# Design review: a helical minibinder against a Methylobacterium DUF4926 protein

This site poses a problem of mixed chemistry. On the DUF4926 domain-containing protein from Methylobacterium, hydrophobic strand residues lie among acidic and basic side chains, so a binder must cover a greasy surface while accommodating nearby charges. All structures and outcomes here were computed, and no affinity was measured.

Target sequence: MTNEPDILTKSGALSFLGRARLRAERQARDGTRVPAGAAGTVVEILGGGQACIVEFVDPVQAVLTVRAEDLTALR

Starting binder: SERKERAEKIIYLMFDFAAETRDENFIKSLKRRILRLVRRMGLDEYREEFMRLYVELAREYGLPEEYIAADEED

The 74-residue binder met the target through helices 1 and 2. Substitutions always refer to the binder, and each round modified the current lead, initially the starting design.

## Round 1: F26Y + R33E + R36K

On helix 2, F26 touched target L46, while R33 and R36 formed salt bridges with target E44. R33 also hydrogen-bonded to the target's I45 backbone, and R36 touched its F16. Relative to the current lead, these substitutions made the predicted interaction much weaker. No reliable pose emerged. Placing an acid beside E44 was a plausible cause, though not isolated.

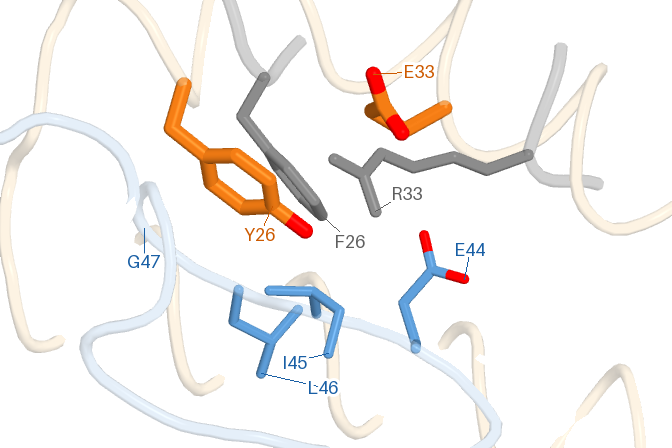
R33E and F26Y near target E44, I45, L46 and G47, with old side chains gray, new ones orange and target residues blue. Here and below, any dashes link polar atoms that lie close in one sampled model; the text counts only contacts that most of the models share.

## Round 2: R6L + R40H

R6 on helix 1 paired with target E55, and R40 on helix 2 lay against target L17 and V43. The call was that predicted binding went down. L6 touched target E55, Q61 and V63 but could not form a salt bridge, and the shorter H40 lost V43. Either loss could have mattered.

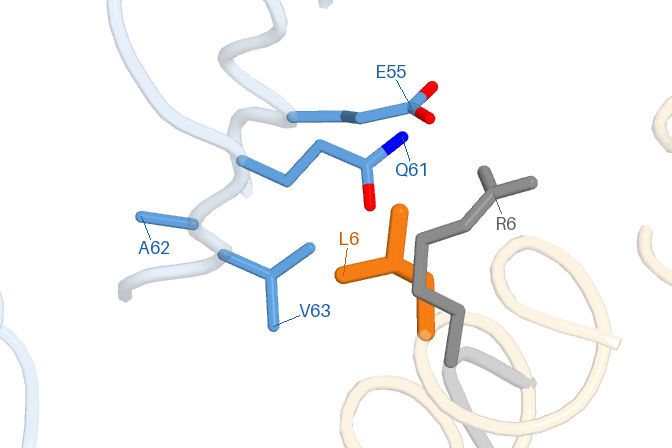
R6L near target E55, Q61 and V63.

## Round 3: Y12E

Y12 on helix 1 had no consistent target contact. I'd call Y12E a predicted winner for binding the target. The glutamate formed a salt bridge with target loop residue R29, probably turning an idle position into a useful one. This design became the current lead.

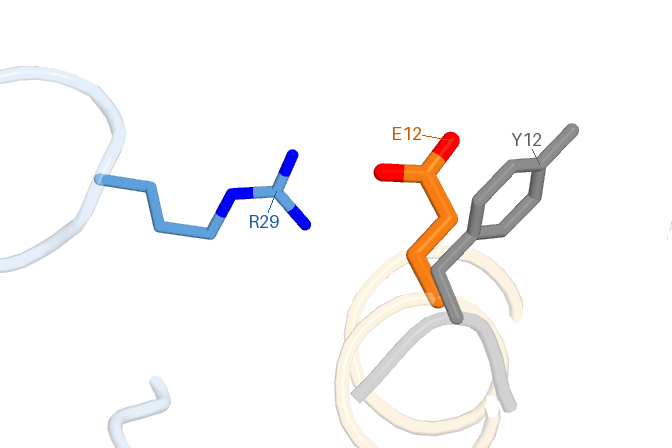
Y12E beside target R29.

## Round 4: M14N + R33H

M14 on helix 1 rested against target E44, the partner of binder R33. Against the current lead, the pair made the modelled interaction much weaker. The pose shifted, with N14 meeting target L46 and H33 meeting G47. Losing the arginine's salt bridge and backbone hydrogen bond may have released helix 2, although M14N could also have contributed.

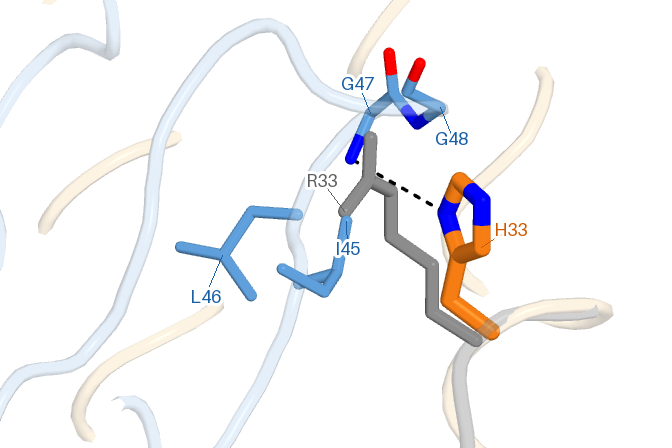
R33H near target I45, L46 and G47, with the old binder overlaid on the new pose.

## Round 5: R6Q + I10S + R36F

I10 on helix 1 sat on target V43, I53 and V63, while R6 and R36 paired with target E55 and E44. Predicted binding was sharply down, and the model found no dependable pose. Removing both charges together with a central hydrophobic side chain probably stripped away too much.

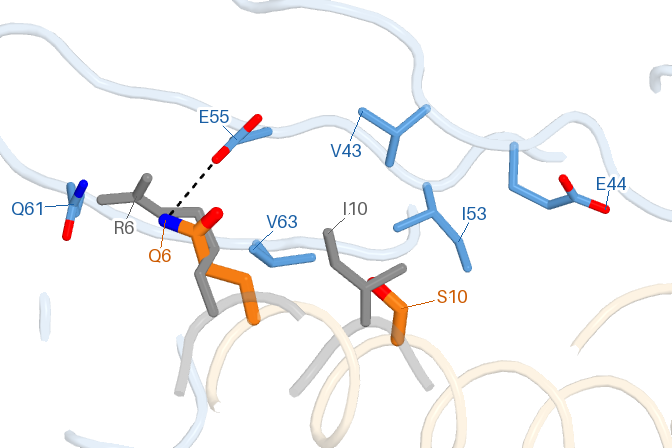
R6Q and I10S near target V43, I53, E55 and V63.

## Round 6: R6F + L13R

R6 paired with target E55, and L13 on helix 1 nestled among target R29, I53, V63 and L64. I'd call this pair a heavy loser for predicted binding. F6 touched E55 without pairing, R13 brought positive charge close to R29, and binder E12 lost its bridge there. Repulsion and lost hydrophobic contact were both likely contributors.

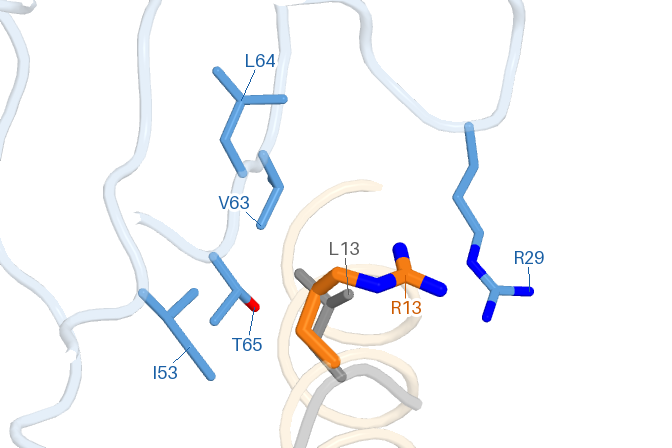
L13R among target R29, I53, V63 and L64.

## Round 7: I10Y + D16Q

I10 covered the target's V43, I53 and V63, and D16 on helix 1 paired with target R29. Relative to the current lead, the predicted interaction became much weaker. No trustworthy pose remained to inspect, but tyrosine may have been too bulky, and glutamine lacked the charge for R29.

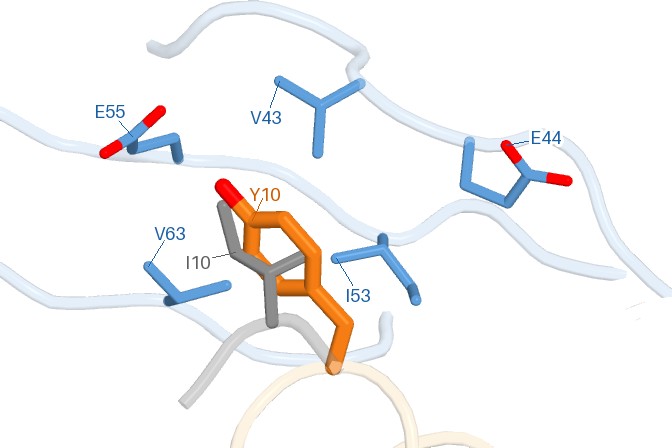
I10Y near target V43, I53 and V63.

## Round 8: R6Y + I10M + R36F

These substitutions again replaced the arginines paired with target E55 and E44 and the isoleucine on the hydrophobic patch. The call was a steep drop in predicted binding. Y6 made no salt bridge, M10 kept only target V43, and F36 found no stable partner. Binder R40 left target L17 and V43 to pair with E44, apparently a poor replacement.

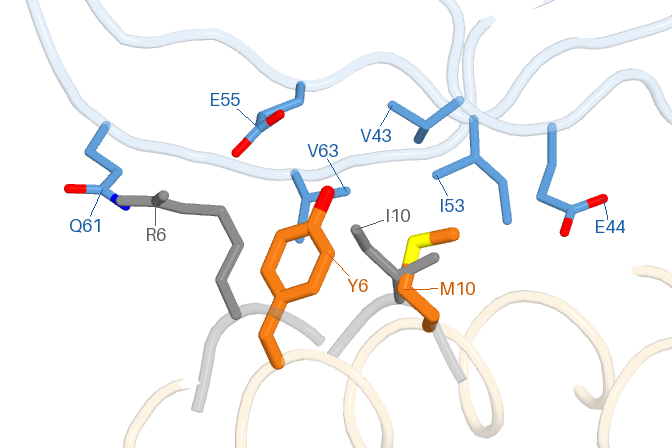
I10M and R6Y near target V43, I53, E55 and V63.

## Round 9: K9E + F17W

On helix 1, K9 paired with target D30 and touched V63, while F17 lay against target L46 and G47. I'd call the combination a winner for modelled binding, and it became the current lead. W17 kept those contacts and added target A51, whereas E9 sat near the like-charged D30. The larger ring seemed the likelier benefit, but neither substitution was tested alone.

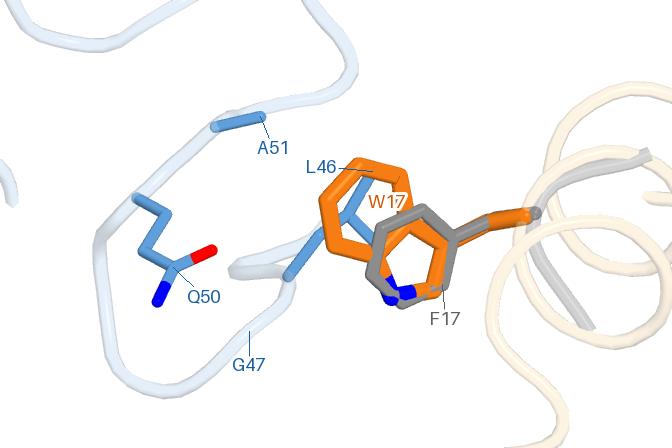
F17W near target L46, G47 and A51.

## Round 10: E24V + M41K + Y67L

E24 and M41 on helix 2 and Y67 in a loop all lacked lasting target contacts. Compared with the current lead, these substitutions made the predicted interaction stronger, and all were carried forward. K41 formed a salt bridge with target E55, while V24 and L67 stayed off the interface. That bridge was the most visible explanation, although indirect effects from the others remained possible.

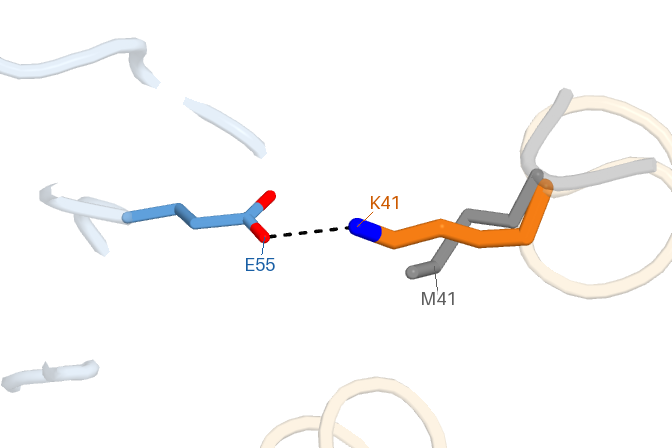
M41K beside target E55.

## Round 11: E2T + W17M

E2 on helix 1 only grazed target Q61, while W17 covered target L46, G47 and A51. Predicted binding was far down. T2 made no regular contact, and M17 exchanged G47 for target I53 and T65. A flexible chain may have been a poor stand-in for a broad ring, though E2T complicated that reading.

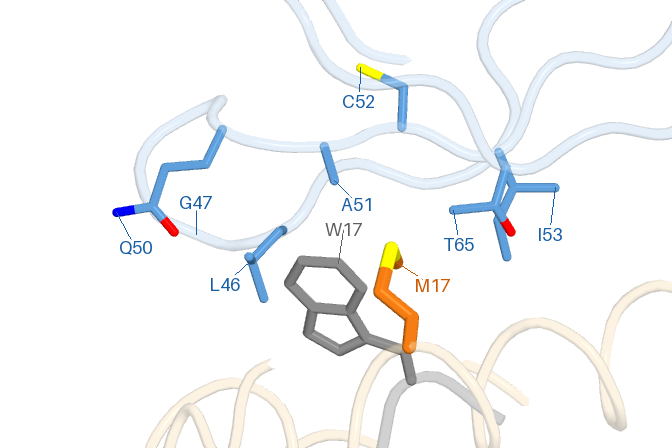
W17M near target L46, G47, A51, I53 and T65.

## Round 12: E9R + L13I + R36E

E9 lay near target D30, L13 among target R29, I53, V63 and L64, and R36 against target F16 and E44. I'd call this set a major predicted loser. R9 merely brushed V63, I13 lost R29 and L64, and E36 disengaged. Binder E12 also lost its R29 bridge, suggesting disruption on both helices.

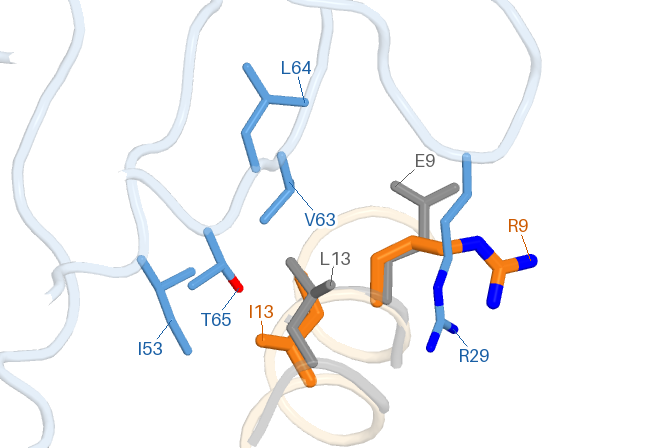
L13I and E9R near target R29, I53, V63 and L64.

## Round 13: W17I

W17 lay across target L46, G47 and A51. Relative to the current lead, W17I alone made the predicted interaction much weaker, leaving no credible pose. Hydrophobicity evidently was not enough, and the position probably needed an aromatic ring's reach and flat face.

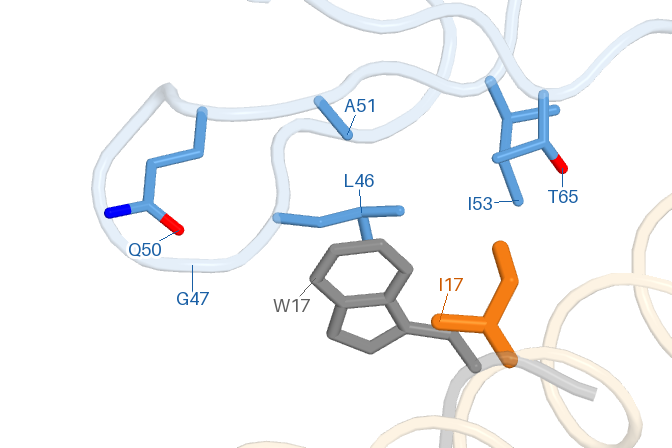
W17I near target L46, G47 and A51.

## Round 14: L13I

L13 touched target R29, I53, V63 and L64. The call for L13I by itself was that predicted binding went down. Isoleucine kept the other partners but missed L64. Because the two side chains are isomers, branching closer to the backbone probably spoiled the fit.

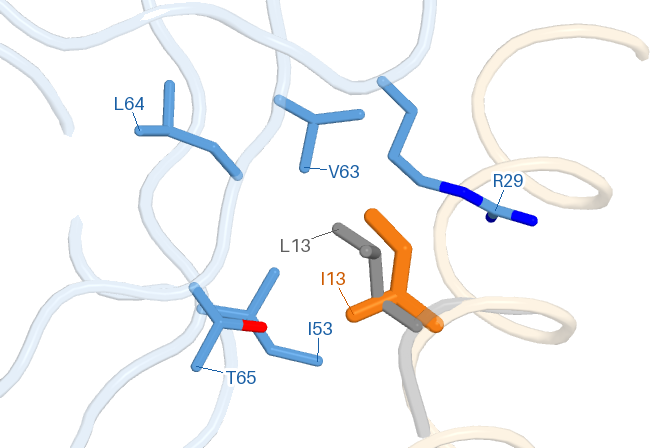
L13I among target R29, I53, V63 and L64.

## Round 15: E12D + F26G + Y61N

E12 paired with target R29, F26 touched target L46, and Y61 on helix 3 skimmed R29. I'd call these substitutions a big loser for computed binding. The shorter D12 scarcely reached R29, while G26 and N61 made no persistent contacts. The lost bridge probably hurt, and glycine may have loosened helix 2.

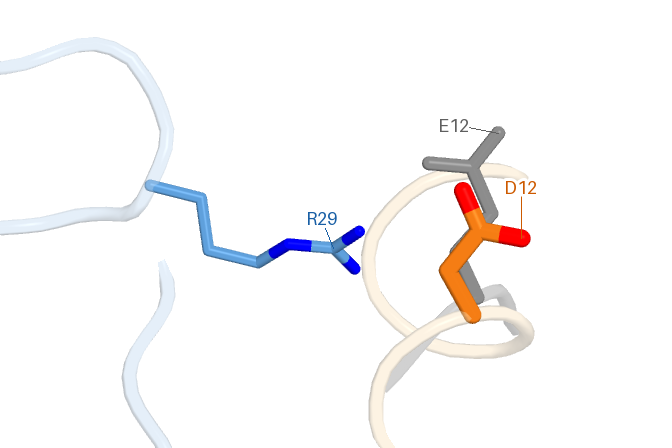
E12D beside target R29.

## Round 16: D16Y + R33L

D16 paired with target R29, and R33 held target E44 and the I45 backbone. Against the current lead, the predicted interaction was much weaker. L33 still touched E44 but made neither polar bond, Y16 disengaged, and binder E12 lost R29 too. Polar anchoring thus disappeared at both places, a likely cause.

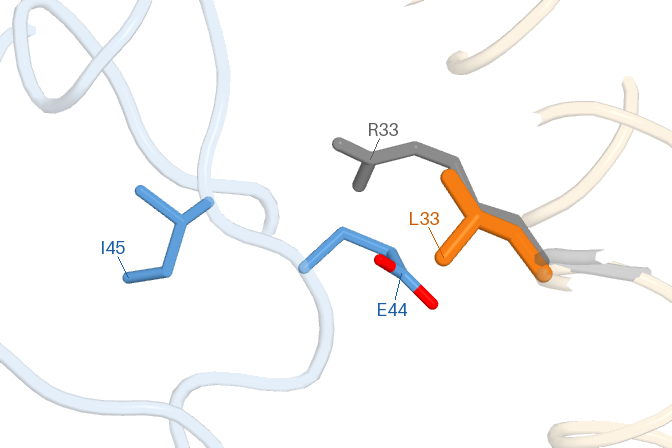
R33L near target E44 and I45.

## Round 17: F26D

F26 rested on target L46. Here the call was that predicted binding stayed about flat, so the current lead was kept. D26 hydrogen-bonded to the backbone of target G47, perhaps offsetting the lost hydrophobic contact.

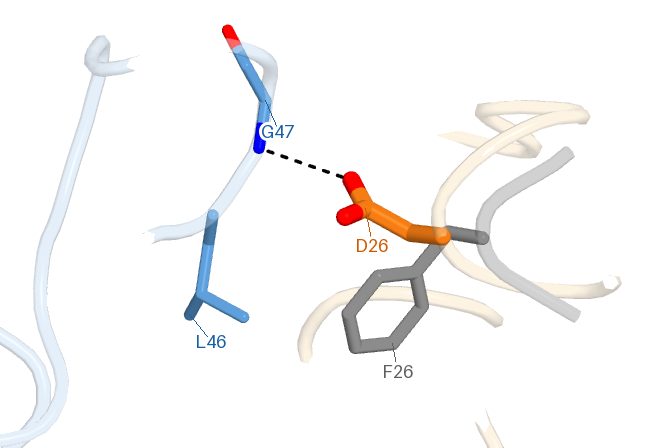
F26D near target L46 and G47.

## Round 18: M14F

M14 lay against target E44. I'd call M14F a decisive loser for predicted binding. F14 added target I53, but binder R33 lost its close packing with E44, and binder R36 left target F16. The rigid ring may have crowded the space between the helices.

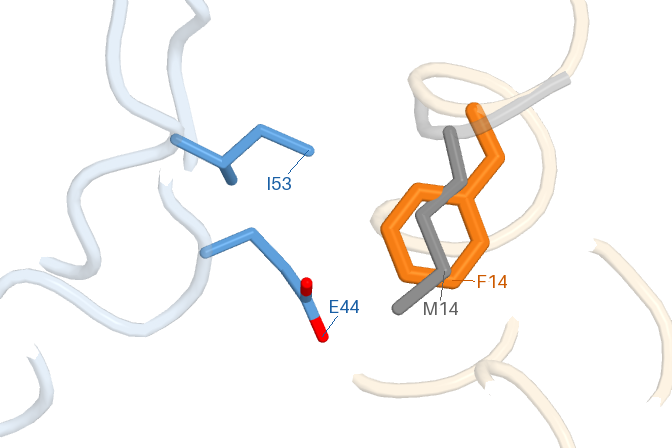
M14F near target E44 and I53.

## The final design

The best design came from round 10 and carried K9E + Y12E + F17W + E24V + M41K + Y67L. Its predicted binding was far better than the starting design's, with a confidently modelled interface.

Final binder: SERKERAEEIIELMFDWAAETRDVNFIKSLKRRILRLVRRKGLDEYREEFMRLYVELAREYGLPEELIAADEED

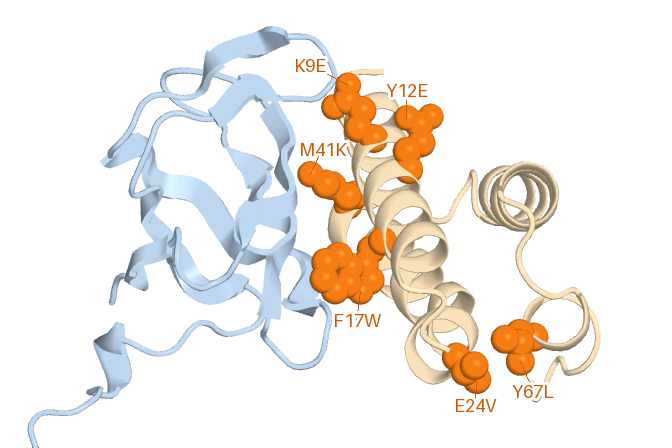
The final complex, with the target pale blue, the binder pale orange and side chains changed from the start as orange spheres.

## What this target wants

The predictions favored a closely fitted hydrophobic center on helix 1: binder I10 and L13 over target I53 and V63, a flexible M14 beside target E44, and a broad aromatic, W17, over target L46, G47 and A51. Single substitutions argued against isoleucine at 13 or 17 and phenylalanine at 14.

Around that center, they favored complementary charges: binder E12 and D16 for target R29, R33 and R36 for target E44, and R6 and K41 for target E55, with R40 lying along target L17 and V43. Only E12's benefit was isolated, but every round that replaced R6, D16, R33 or R36 fared worse. Binder position 26 accepted phenylalanine or aspartate, and the best design tolerated E9 near target D30. The modelled outcomes argued for avoiding positive charge beside R29, acids facing E44, and side chains too short to reach their charged partners.